The target is TadA, the bacterial tRNA(Arg) A34 adenosine deaminase.

Target sequence: MITEKDRKYLRKCVALAAAALEKGNSPFGSILVSKDGEVLFEDHNRDAGGDNTRHPEFEIAKWAIANLTEDERKESVVYTSGEHCSMCASAHGLAGLGRIVYATSSEQLQEWKEELGAERGMLKGLAVTEVLRDIQLDGPEPELAEAIKALHYEYHRGRTKL

Starting sequence of the binder, a 78-residue minibinder: SMNVFEIMRRNIEILKNSNSTREKVLAAAEFMDLLDEMLEEIEEAGGGGDDSEEELKVLEALAARFKKAWDAAFINPQ

Modelled complex:
């Protein structure tokens, strides 16, 4: 269940998504929070240069492996504007990271892309629960999802081939 | 330089009037962060004194204006 404290962290992800868009990247933002509520790492999508693997959730998983103990990773929470794709979900699970909280689901993003006529890409848009077993997962957050939707609509409107 | 309340009022005006979705989202996020910080400061001070009560009234008024602007921008856009 998403708490008011969780919404505070999700708002940071929304701001990171907007910052990504400002720099020409897909509007995704994510943070890693310790069990004590400290923001340990934050990132946003960096695909504008052509590297479509530059997802913030993937960078979080790599950072966490390099900087945290196994127990610290298990006890941490990843907050994200958009639910992990299959690449990032796999990295999250292999890194032994804990709870995931997202503002928008993979299903929502697929619906928006279809409405906008955007390219689907090679990934199927699987939910995290189709990739990981026994993950604590909370989302979507309906109000913040509307702000994230607006960012995606702005991003894709400038990039549809028609 | 602007004080916190002036920054929060400016953020509401950006949310209401900007033609940039990005600007609206950033202004809204800054507003919500400042609101949380101000409320935490009031709680840490114990909520005592006339200055804290007056600040809380101003914050409540700003929060109400913010909610209206947020709904117009993202929930029920024109």
């Amino acid at each position: 269940m998403i708490t008011e404290k969780d919404r505070k962290y999700l708002r940071k992800c929304v701001a990171l998504a907007a910052a990504a868009l400002e720099k020409g990247n897909s509007p995704f933002g994510s943070i890693l929070v310790s069990k004590d509520g400290e923001v340990l790492f934050e990132d946003h999508n960096r695909d504008a240069g052509g590297d479509n693997t530059r997802h913030p959730e993937f960078e979080i998983a790599k950072w966490a492996i390099a900087n945290l103990t196994e127990d610290e990773r298990k006890e941490s929470v990843v907050y994200t504007s958009g639910e992990h794709c299959s690449m990032c979900a796999s990295a999250h699970g292999l890194a032994g990271l804990g709870r995931i909280v997202y503002a928008t689901s993979s299903e929502q993003l697929q619906e928006w892309k279809e409405e906008l006529g955007a390219e689907r890409g090679m990934l199927k848009g699987l939910a995290v629960t189709e990739v990981l077993r026994d993950i604590q997962l909370d989302g979507p957050e309906p109000e913040l999802a509307e702000a994230i939707k607006a960012l995606h609509y702005e991003y894709h409107r400038g990039r549809t081939k028609l | 330089s602007m004080n916190v309340f002036e920054i929060m009022r400016r953020n509401i005006e950006i949310l209401k009037n900007s033609n940039s979705t990005r600007e609206k989202v950033l202004a809204a996020a800054e507003f919500m962060d400042l609101l949380d910080e101000m409320l935490e400061e009031i709680e840490e001070a114990g909520g005592g004194g006339d200055d804290s009560e007056e600040e809380l009234k101003v914050l409540e008024a700003l929060a109400a204006r913010f909610k209206k602007a947020w709904d117009a921008a993202f929930i029920n856009p024109q």

All structures and binding outcomes described here are computational predictions, not measurements.

The first design carries a single change, Asp33Asn, in the binder's second helix. In the parent sequence, Asp33 makes no steady contact with the target. The change is predicted to hurt binding to the target, so the parent sequence stands; a design replaces it only when predicted to bind better. Asn33 makes no steady contact either, so the contacts do not explain the loss. One possible reason is charge: asparagine is close to aspartate in size but lacks its negative charge, and basic target residues such as Arg11 and Lys12 lie in this region.

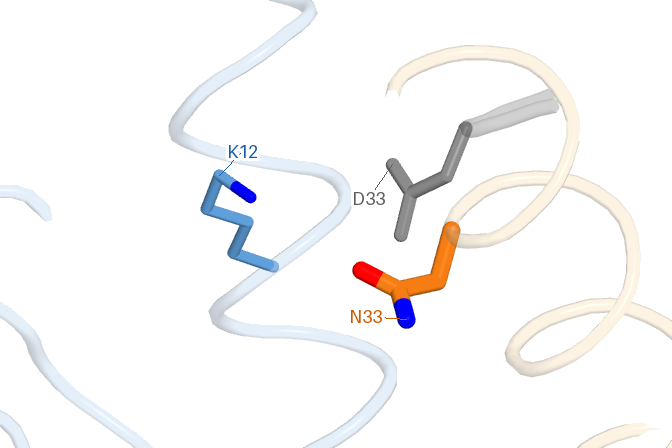
Close-up of Asp33Asn, with the old side chain in gray, the new one in orange and target residue Lys12 in blue. In every panel, a dashed line is a polar contact in that particular model; the text counts only contacts that most of the models share.

Ala63Gly lies in the binder's third helix, at a position where the parent alanine has no steady contact with the target. Against the parent sequence, Ala63Gly likely ties on binding, and it is not carried forward. Gly63 also stays clear of the target. The change removes only a methyl group from a residue outside the interface, which probably explains why so little happens.

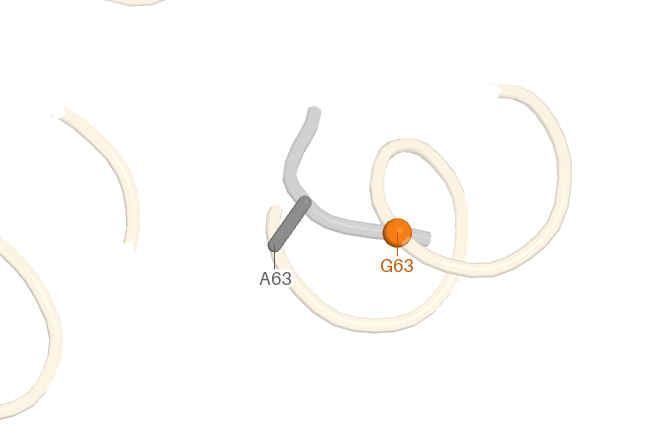
Close-up of Ala63Gly, where no target residue is close enough to be drawn.

The next design combines Leu26Phe and Asp36Ile, both in the second helix. Leu26 rests against target Ala15 and Ala18, while Asp36 forms a salt bridge with target Arg11. Under this pair of changes, predicted affinity for the target goes down sharply, and the parent sequence is kept. The model no longer places the binder with confidence, so no new contacts can be read. Isoleucine cannot form the salt bridge to Arg11, and phenylalanine is bulkier than leucine; either could contribute, and the design does not separate them.

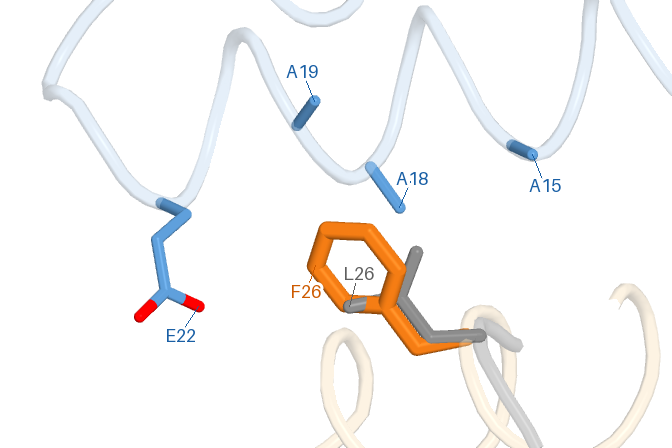
Close-up of Leu26Phe, with target residues Ala15, Ala18, Ala19 and Glu22.

Ser20Ala and Lys67Asp are then made together. Ser20, in the loop before the second helix, comes only marginally near target Glu154. Lys67, in the third helix, forms a salt bridge with target Glu143. By the model's reckoning, the double variant is a far weaker binder than the parent sequence, which remains in place. Its predicted pose is too uncertain to interpret. The likelier problem is at position 67, where aspartate would set a negative charge near Glu143 in place of an attractive positive one, but the two changes are not tested apart.

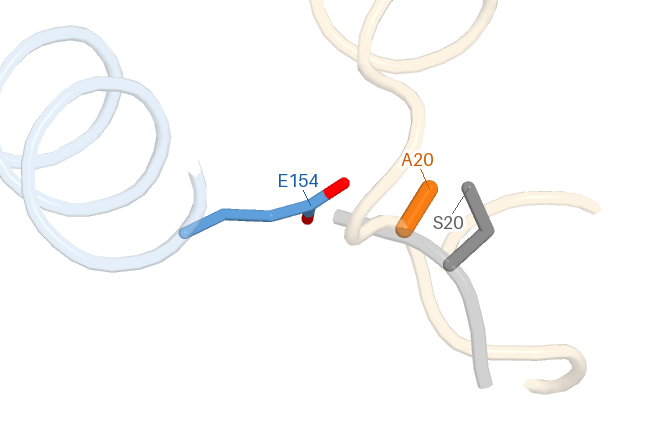
Close-up of Ser20Ala near target residue Glu154, with the variant laid onto the earlier design's pose.

Ala29Lys is a single change in the middle of the second helix, where Ala29 touches target Ala15. It is predicted to leave binding to the target about the same, and the parent sequence stays. Lys29 keeps the contact with Ala15 and reaches Arg11. Elsewhere, Asp33 gains a salt bridge with Arg11 and Trp70 meets Glu143, but Arg22 loses its salt bridge with Glu154 and its contact with Leu21, and Thr21 loses its backbone hydrogen bond to Glu154. Gains and losses may roughly cancel.

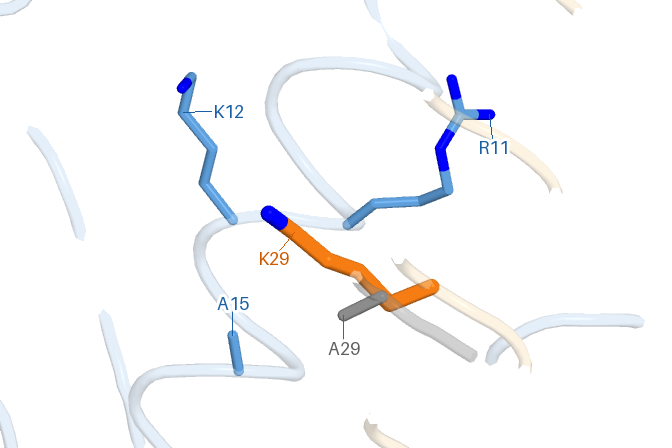
Close-up of Ala29Lys, with target residues Arg11, Lys12 and Ala15.

The following design pairs Asp33Tyr with Phe74Asn. Asp33 has no steady target contact in the parent sequence, whereas Phe74, in the third helix, lies against target Ala147 and Ala150. Against the parent sequence, this pair likely loses on binding by a wide margin, and it is set aside. No reliable pose is predicted. Asparagine is smaller and more polar than phenylalanine, so it probably suits the two alanines poorly, although the tyrosine at position 33 may also contribute.

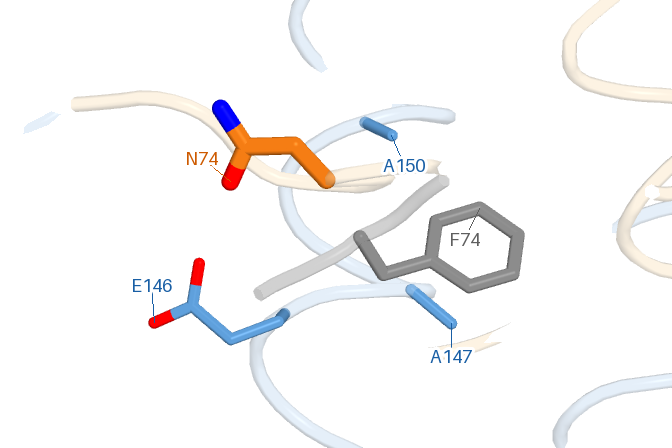
Close-up of Phe74Asn near target residues Glu146, Ala147 and Ala150, with the variant laid onto the earlier design's pose.

Four changes come together in the next design: Val25Thr, Leu26Gln, Glu40Ser and Asp71Gly. Val25 touches target Val14, Ala18 and Leu151; Leu26 touches Ala15 and Ala18; Glu40 forms a salt bridge with Lys8; and Asp71 sits near Glu143, a residue of like charge. Under these changes, predicted affinity for the target goes down sharply, and the parent sequence is retained. The pose becomes unreliable. Threonine and glutamine bring polarity to a largely nonpolar patch, and serine cannot replace the charge of Glu40. Any relief from removing Asp71 is evidently not enough, but the individual effects remain unknown.

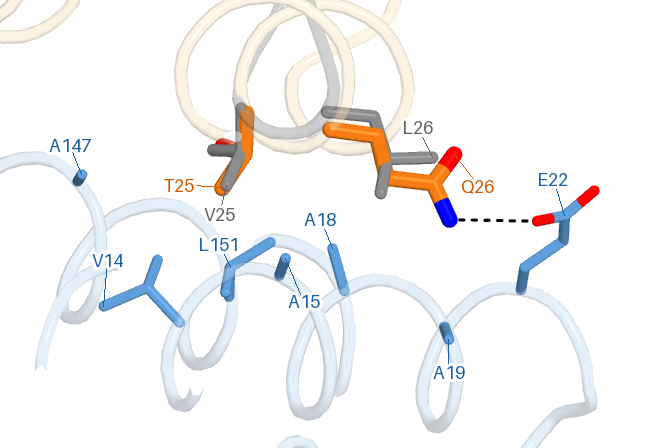
Close-up of Val25Thr and Leu26Gln, with target residues including Val14, Ala15, Ala18 and Leu151.

Another four-change design carries Arg22Ser, Val25Met, Met32Asp and Trp70His. Arg22 touches target Leu21 and Glu22 and forms a salt bridge with Glu154; Val25 meets Val14, Ala18 and Leu151; Met32 lies against Arg11; and Trp70 covers Leu144 and Ala147. By the model's reckoning, this variant is a much weaker binder than the parent sequence, which is unchanged. The model does not settle on a trustworthy pose. All four positions contact the target, so the design alters much of the interface at once, and no single change can be held responsible.

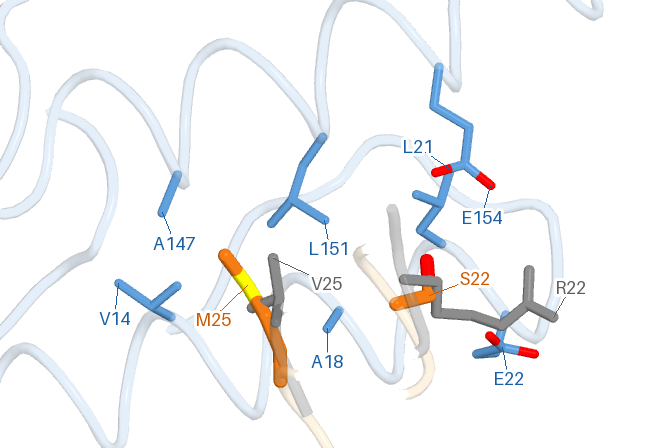
Close-up of Val25Met and Arg22Ser, with target residues including Val14, Leu21, Glu22 and Glu154.

Leu26Gln returns, now paired with Trp70Phe. Leu26 rests against target Ala15 and Ala18, and Trp70 against Leu144 and Ala147. The pair is predicted to hurt binding to the target, and the parent sequence stays. Gln26 keeps only the contact with Ala18, while Phe70 shifts to Glu143. Glutamine is polar where the neighboring target residues are small and nonpolar, which may account for part of the loss, but the design does not show how much comes from each position.

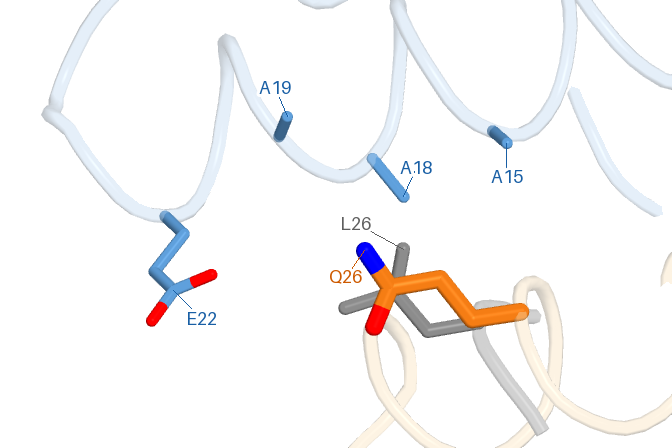
Close-up of Leu26Gln, with target residues Ala15, Ala18, Ala19 and Glu22.

Phe74Leu and Ile75Leu are neighboring changes in the third helix. Phe74 touches target Ala147 and Ala150, and Ile75 touches Glu143 and Glu146. Against the parent sequence, the pair likely loses on binding, and it is not adopted. The predicted pose is not firm enough to give new contacts. Both replacements are nonpolar, so polarity is not the issue; the loss of the larger aromatic ring at position 74 is one plausible cause, with the change in shape at position 75 another.

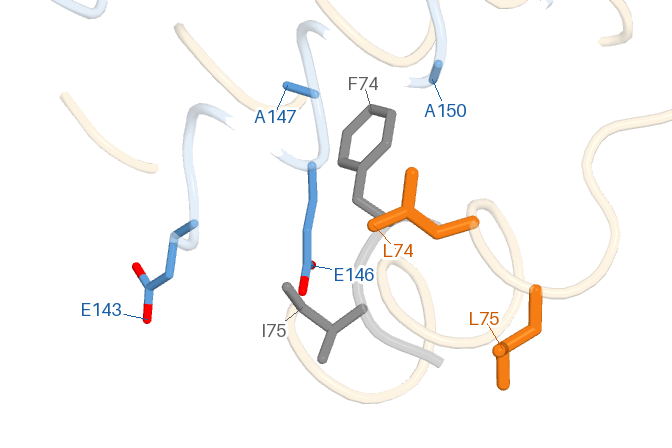
Close-up of Phe74Leu and Ile75Leu, with target residues Glu143, Glu146, Ala147 and Ala150.

Trp70Phe appears again, this time with Ala72Gly. Trp70 lies against target Leu144 and Ala147; Ala72, also in the third helix, has no steady target contact. Under these two changes, predicted affinity for the target goes up by a large margin, and the design becomes the new parent sequence. Phe70 touches Leu144, Glu146 and Ala147. Val25 gains Ala147, Ala29 gains Arg11, and the backbone of Met32 hydrogen-bonds to Arg11, while Arg22 and the backbone of Thr21 lose their bonds to Glu154. The smaller aromatic ring may fit better here, but the share due to Gly72 is unknown.

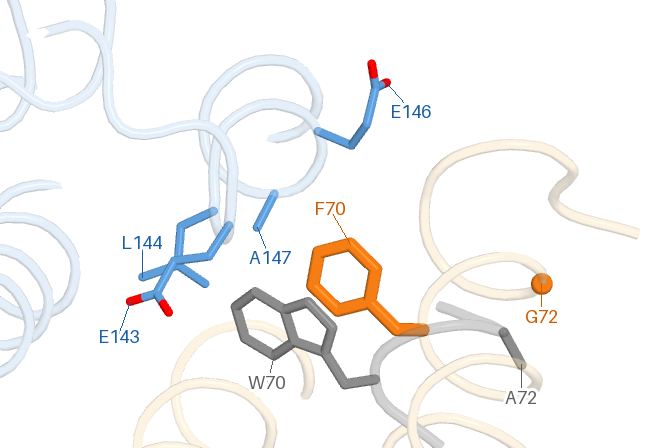
Close-up of Trp70Phe and Ala72Gly, with target residues Glu143, Leu144, Glu146 and Ala147.

Asp36Lys is tested alone in the new parent sequence. There, Asp36 forms salt bridges with target Arg7 and Arg11, and it also touches Glu4 despite the like charge. By the model's reckoning, the Asp36Lys variant is a far weaker binder than the parent sequence, which is kept. Lys36 still touches Glu4, but both salt bridges are gone, as are the contacts of Ala29 and the Met32 backbone with Arg11. Placing a positive charge near two arginines is the probable reason.

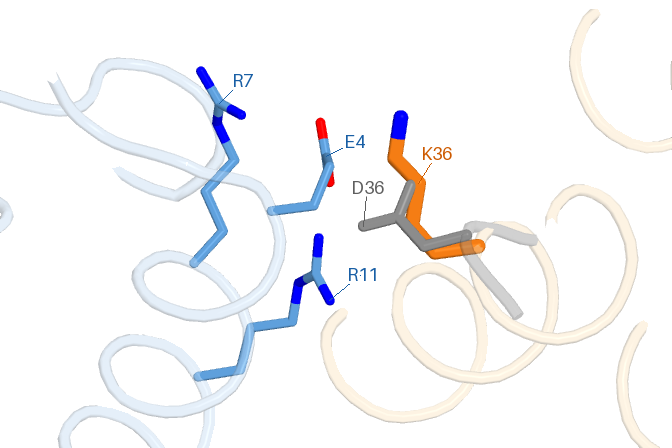
Close-up of Asp36Lys, with target residues Glu4, Arg7 and Arg11.

Glu37Asp shortens an acidic side chain in the second helix. Glu37 makes only marginal contact with target Glu4 and Lys8. The change is predicted to help binding to the target, and the design becomes the parent sequence. Asp37 forms a salt bridge with Lys8, and the backbone of Asp33 gains a hydrogen bond to the same lysine. The charge is the same before and after, so the shorter side chain probably places it better.

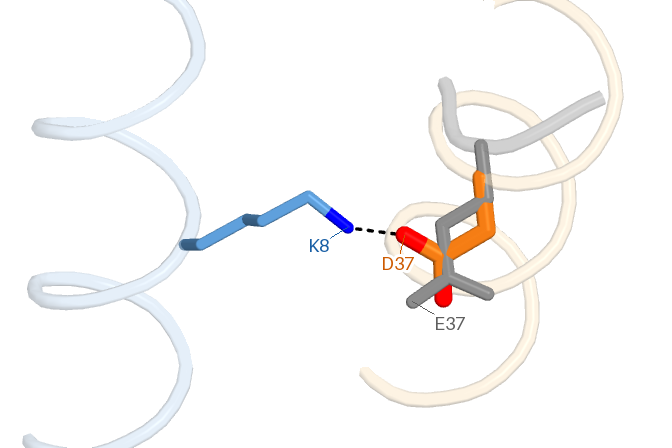
Close-up of Glu37Asp, with target residue Lys8.

The next design joins Glu40Leu, near the end of the second helix, with Phe70Met in the third. In the current parent sequence, Glu40 sits close to target Glu4, a like charge, and Phe70 touches Ala147. Against the parent sequence, this pair likely loses on binding, and it is dropped. Neither Leu40 nor Met70 makes a steady contact. Asp33 gains a salt bridge with Lys8, but Met32 loses Leu144 and Ile75 loses Glu146. The missing aromatic contact at position 70 may matter most, though the pair is not separated.

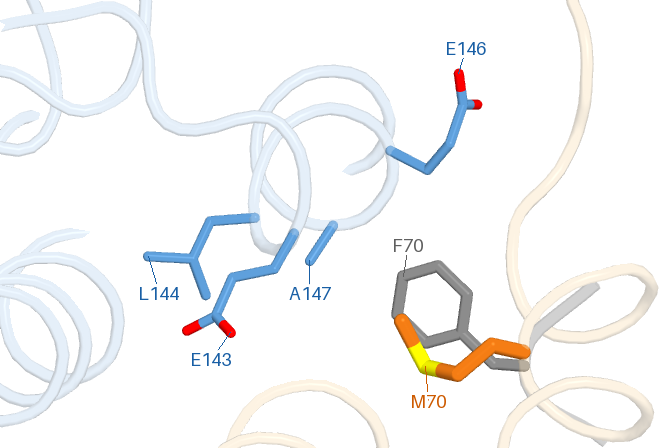
Close-up of Phe70Met, with target residues Glu143, Leu144, Glu146 and Ala147.

Ala28Glu, Asp33Glu, Asp36Ala and Phe74Met are made together. Ala28 is only marginally near target Leu144. Asp33 forms a salt bridge with Arg11 and a backbone hydrogen bond to Lys8; Asp36 forms a salt bridge with Arg11 and touches Glu4; Phe74 covers Glu146, Ala147 and Ala150. Under these changes, predicted affinity for the target goes down sharply, and the parent sequence remains. The pose cannot be read with confidence. Losing the charge at position 36 and the ring at position 74 could both hurt, but the design cannot apportion the loss.

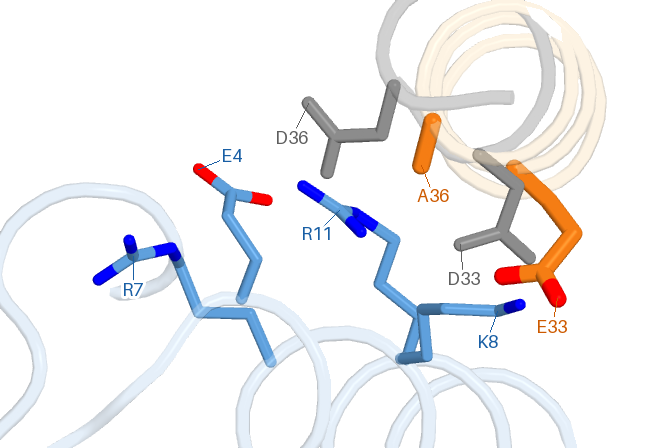
Close-up of Asp36Ala and Asp33Glu, with target residues Glu4, Arg7, Lys8 and Arg11.

Ala29Gly is a single change at a position where the alanine touches target Arg11. By the model's reckoning, the Ala29Gly variant is a far weaker binder than the parent sequence, which stays in use. Gly29 has only a trace of contact with Arg11, and the Asp33 backbone loses its hydrogen bond to Lys8. Glycine has no side chain to offer the target and makes a helix more flexible, a likely reason for so large an effect.

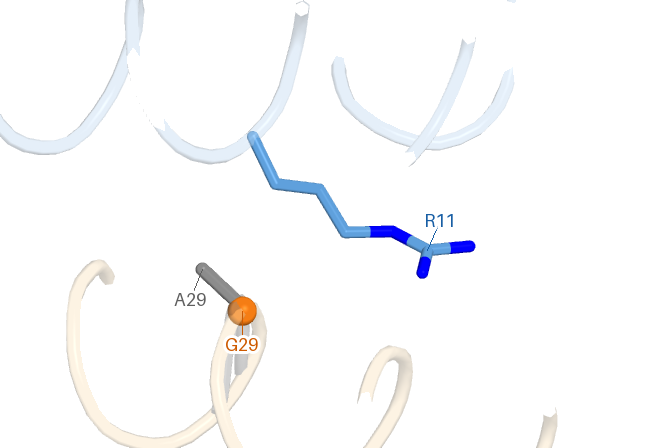
Close-up of Ala29Gly, with target residue Arg11.

Arg22Ile, Ala29Leu, Asp36Ser and Gly47Pro form the next design. Arg22 touches target Ala18 and forms a salt bridge with Glu22; Ala29 touches Arg11; Asp36 forms a salt bridge with Arg11 and touches Glu4; and Gly47, in a loop, has no steady contact. The combination is predicted to help binding to the target, and it becomes the parent sequence. Ile22 meets Leu21 and Glu22, Leu29 spans Arg11, Val14 and Ala15, and Ser36 hydrogen-bonds to Glu4. Thr21 and Met32 each lose a hydrogen bond. The wider nonpolar contact of Leu29 is a plausible contributor, but none of the four changes is isolated.

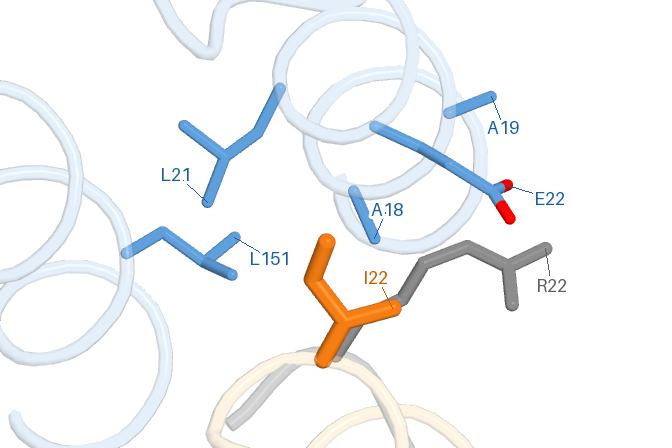
Close-up of Arg22Ile, with target residues including Ala18, Leu21, Glu22 and Leu151.

Met32Phe, Glu40Met, Phe70Arg and Phe74Arg are combined next. Met32 touches target Arg11, Glu40 forms a salt bridge with Lys8, Phe70 touches Glu146, and Phe74 touches Glu146 and Ala150. Against the parent sequence, this design likely loses on binding by a wide margin, and it is rejected. Phe32 reaches Arg11 and Glu143, but Met40 loses the salt bridge and neither new arginine makes a steady contact. Replacing two aromatic rings with charged chains is the probable main cost, even with Glu146 nearby.

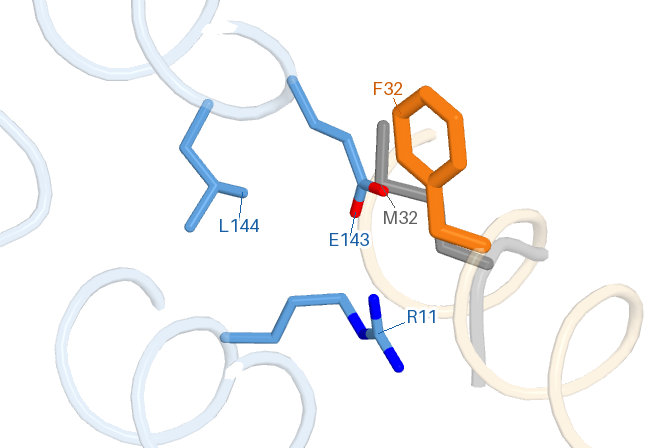
Close-up of Met32Phe, with target residues Arg11, Glu143 and Leu144.

Val25Ile, Leu29Val, Asp37Gly and Phe74Tyr are also made as a group. Val25 touches target Ala147 and Leu151; Leu29 touches Arg11, Val14 and Ala15; Asp37 forms a salt bridge with Lys8; and Phe74 touches Glu146 and Ala150. Under these changes, predicted affinity for the target goes down sharply, and the parent sequence is unchanged. Ile25 keeps both contacts, Val29 loses Ala15, Tyr74 loses Glu146, and Gly37 touches nothing steadily. The lost salt bridge to Lys8 is a likely contributor, though the four changes are not separated.

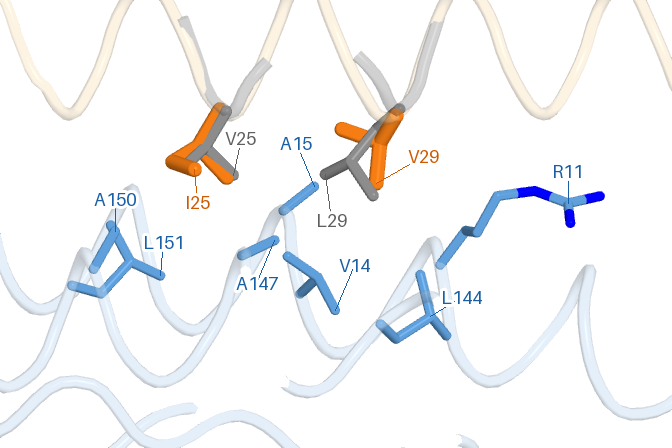
Close-up of Leu29Val and Val25Ile, with target residues including Arg11, Val14, Ala147 and Leu151.

The best design overall is therefore the one that adds Arg22Ile, Ala29Leu, Asp36Ser and Gly47Pro to Trp70Phe, Ala72Gly and Glu37Asp. It is predicted to bind far better than the starting design, and the model is confident of its interface.

Final sequence of the binder: SMNVFEIMRRNIEILKNSNSTIEKVLAALEFMDLLSDMLEEIEEAGPGGDDSEEELKVLEALAARFKKAFDGAFINPQ

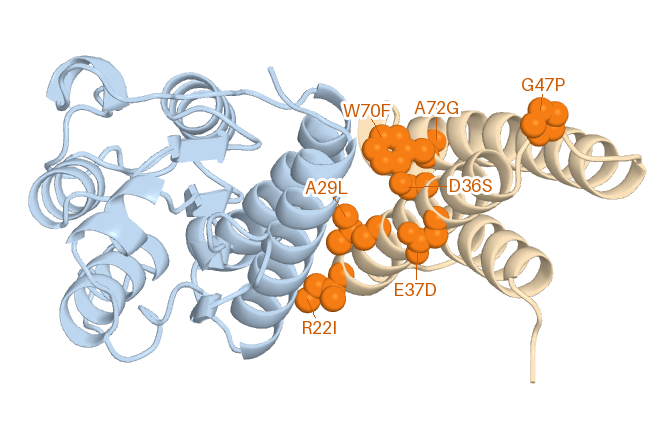
The whole final complex, with the target in pale blue, the binder in pale orange and the side chains that differ from the start as orange spheres.

Taken together, the predictions favor a binder that presents two helices to this target, with a nonpolar center and acidic residues toward one end. In the second helix, Val25, Leu26 and Leu29 face target residues such as Val14, Ala15, Ala147 and Leu151. Every replacement tried at 25 or 26 falls in a losing design, though always alongside other changes. At 29, glycine alone is strongly disfavored, lysine alone is neutral, and leucine belongs to an improved combination. Isoleucine is accepted at 22 in that same combination.

Toward target Lys8 and Arg11, the predictions favor acidic side chains at 33 and 37. Asparagine alone at 33 is unfavorable, and aspartate at 37 is preferred to glutamate. Glu40 also appears worth keeping, on weaker evidence, since its replacements were never tested alone. Position 36 tolerates serine within an improved design, but lysine there is strongly disfavored.

In the third helix, the predictions favor phenylalanine at 70 and 74, beside Ala147, Ala150 and the nonpolar parts of Glu146. All five replacements tried at 74 sit in losing designs, as do methionine, histidine and arginine at 70, again never alone. What to avoid, on this evidence, is polar or charged side chains in the nonpolar center, positive charge facing Arg7 and Arg11, negative charge facing Glu143, and glycine at helix positions that touch the target.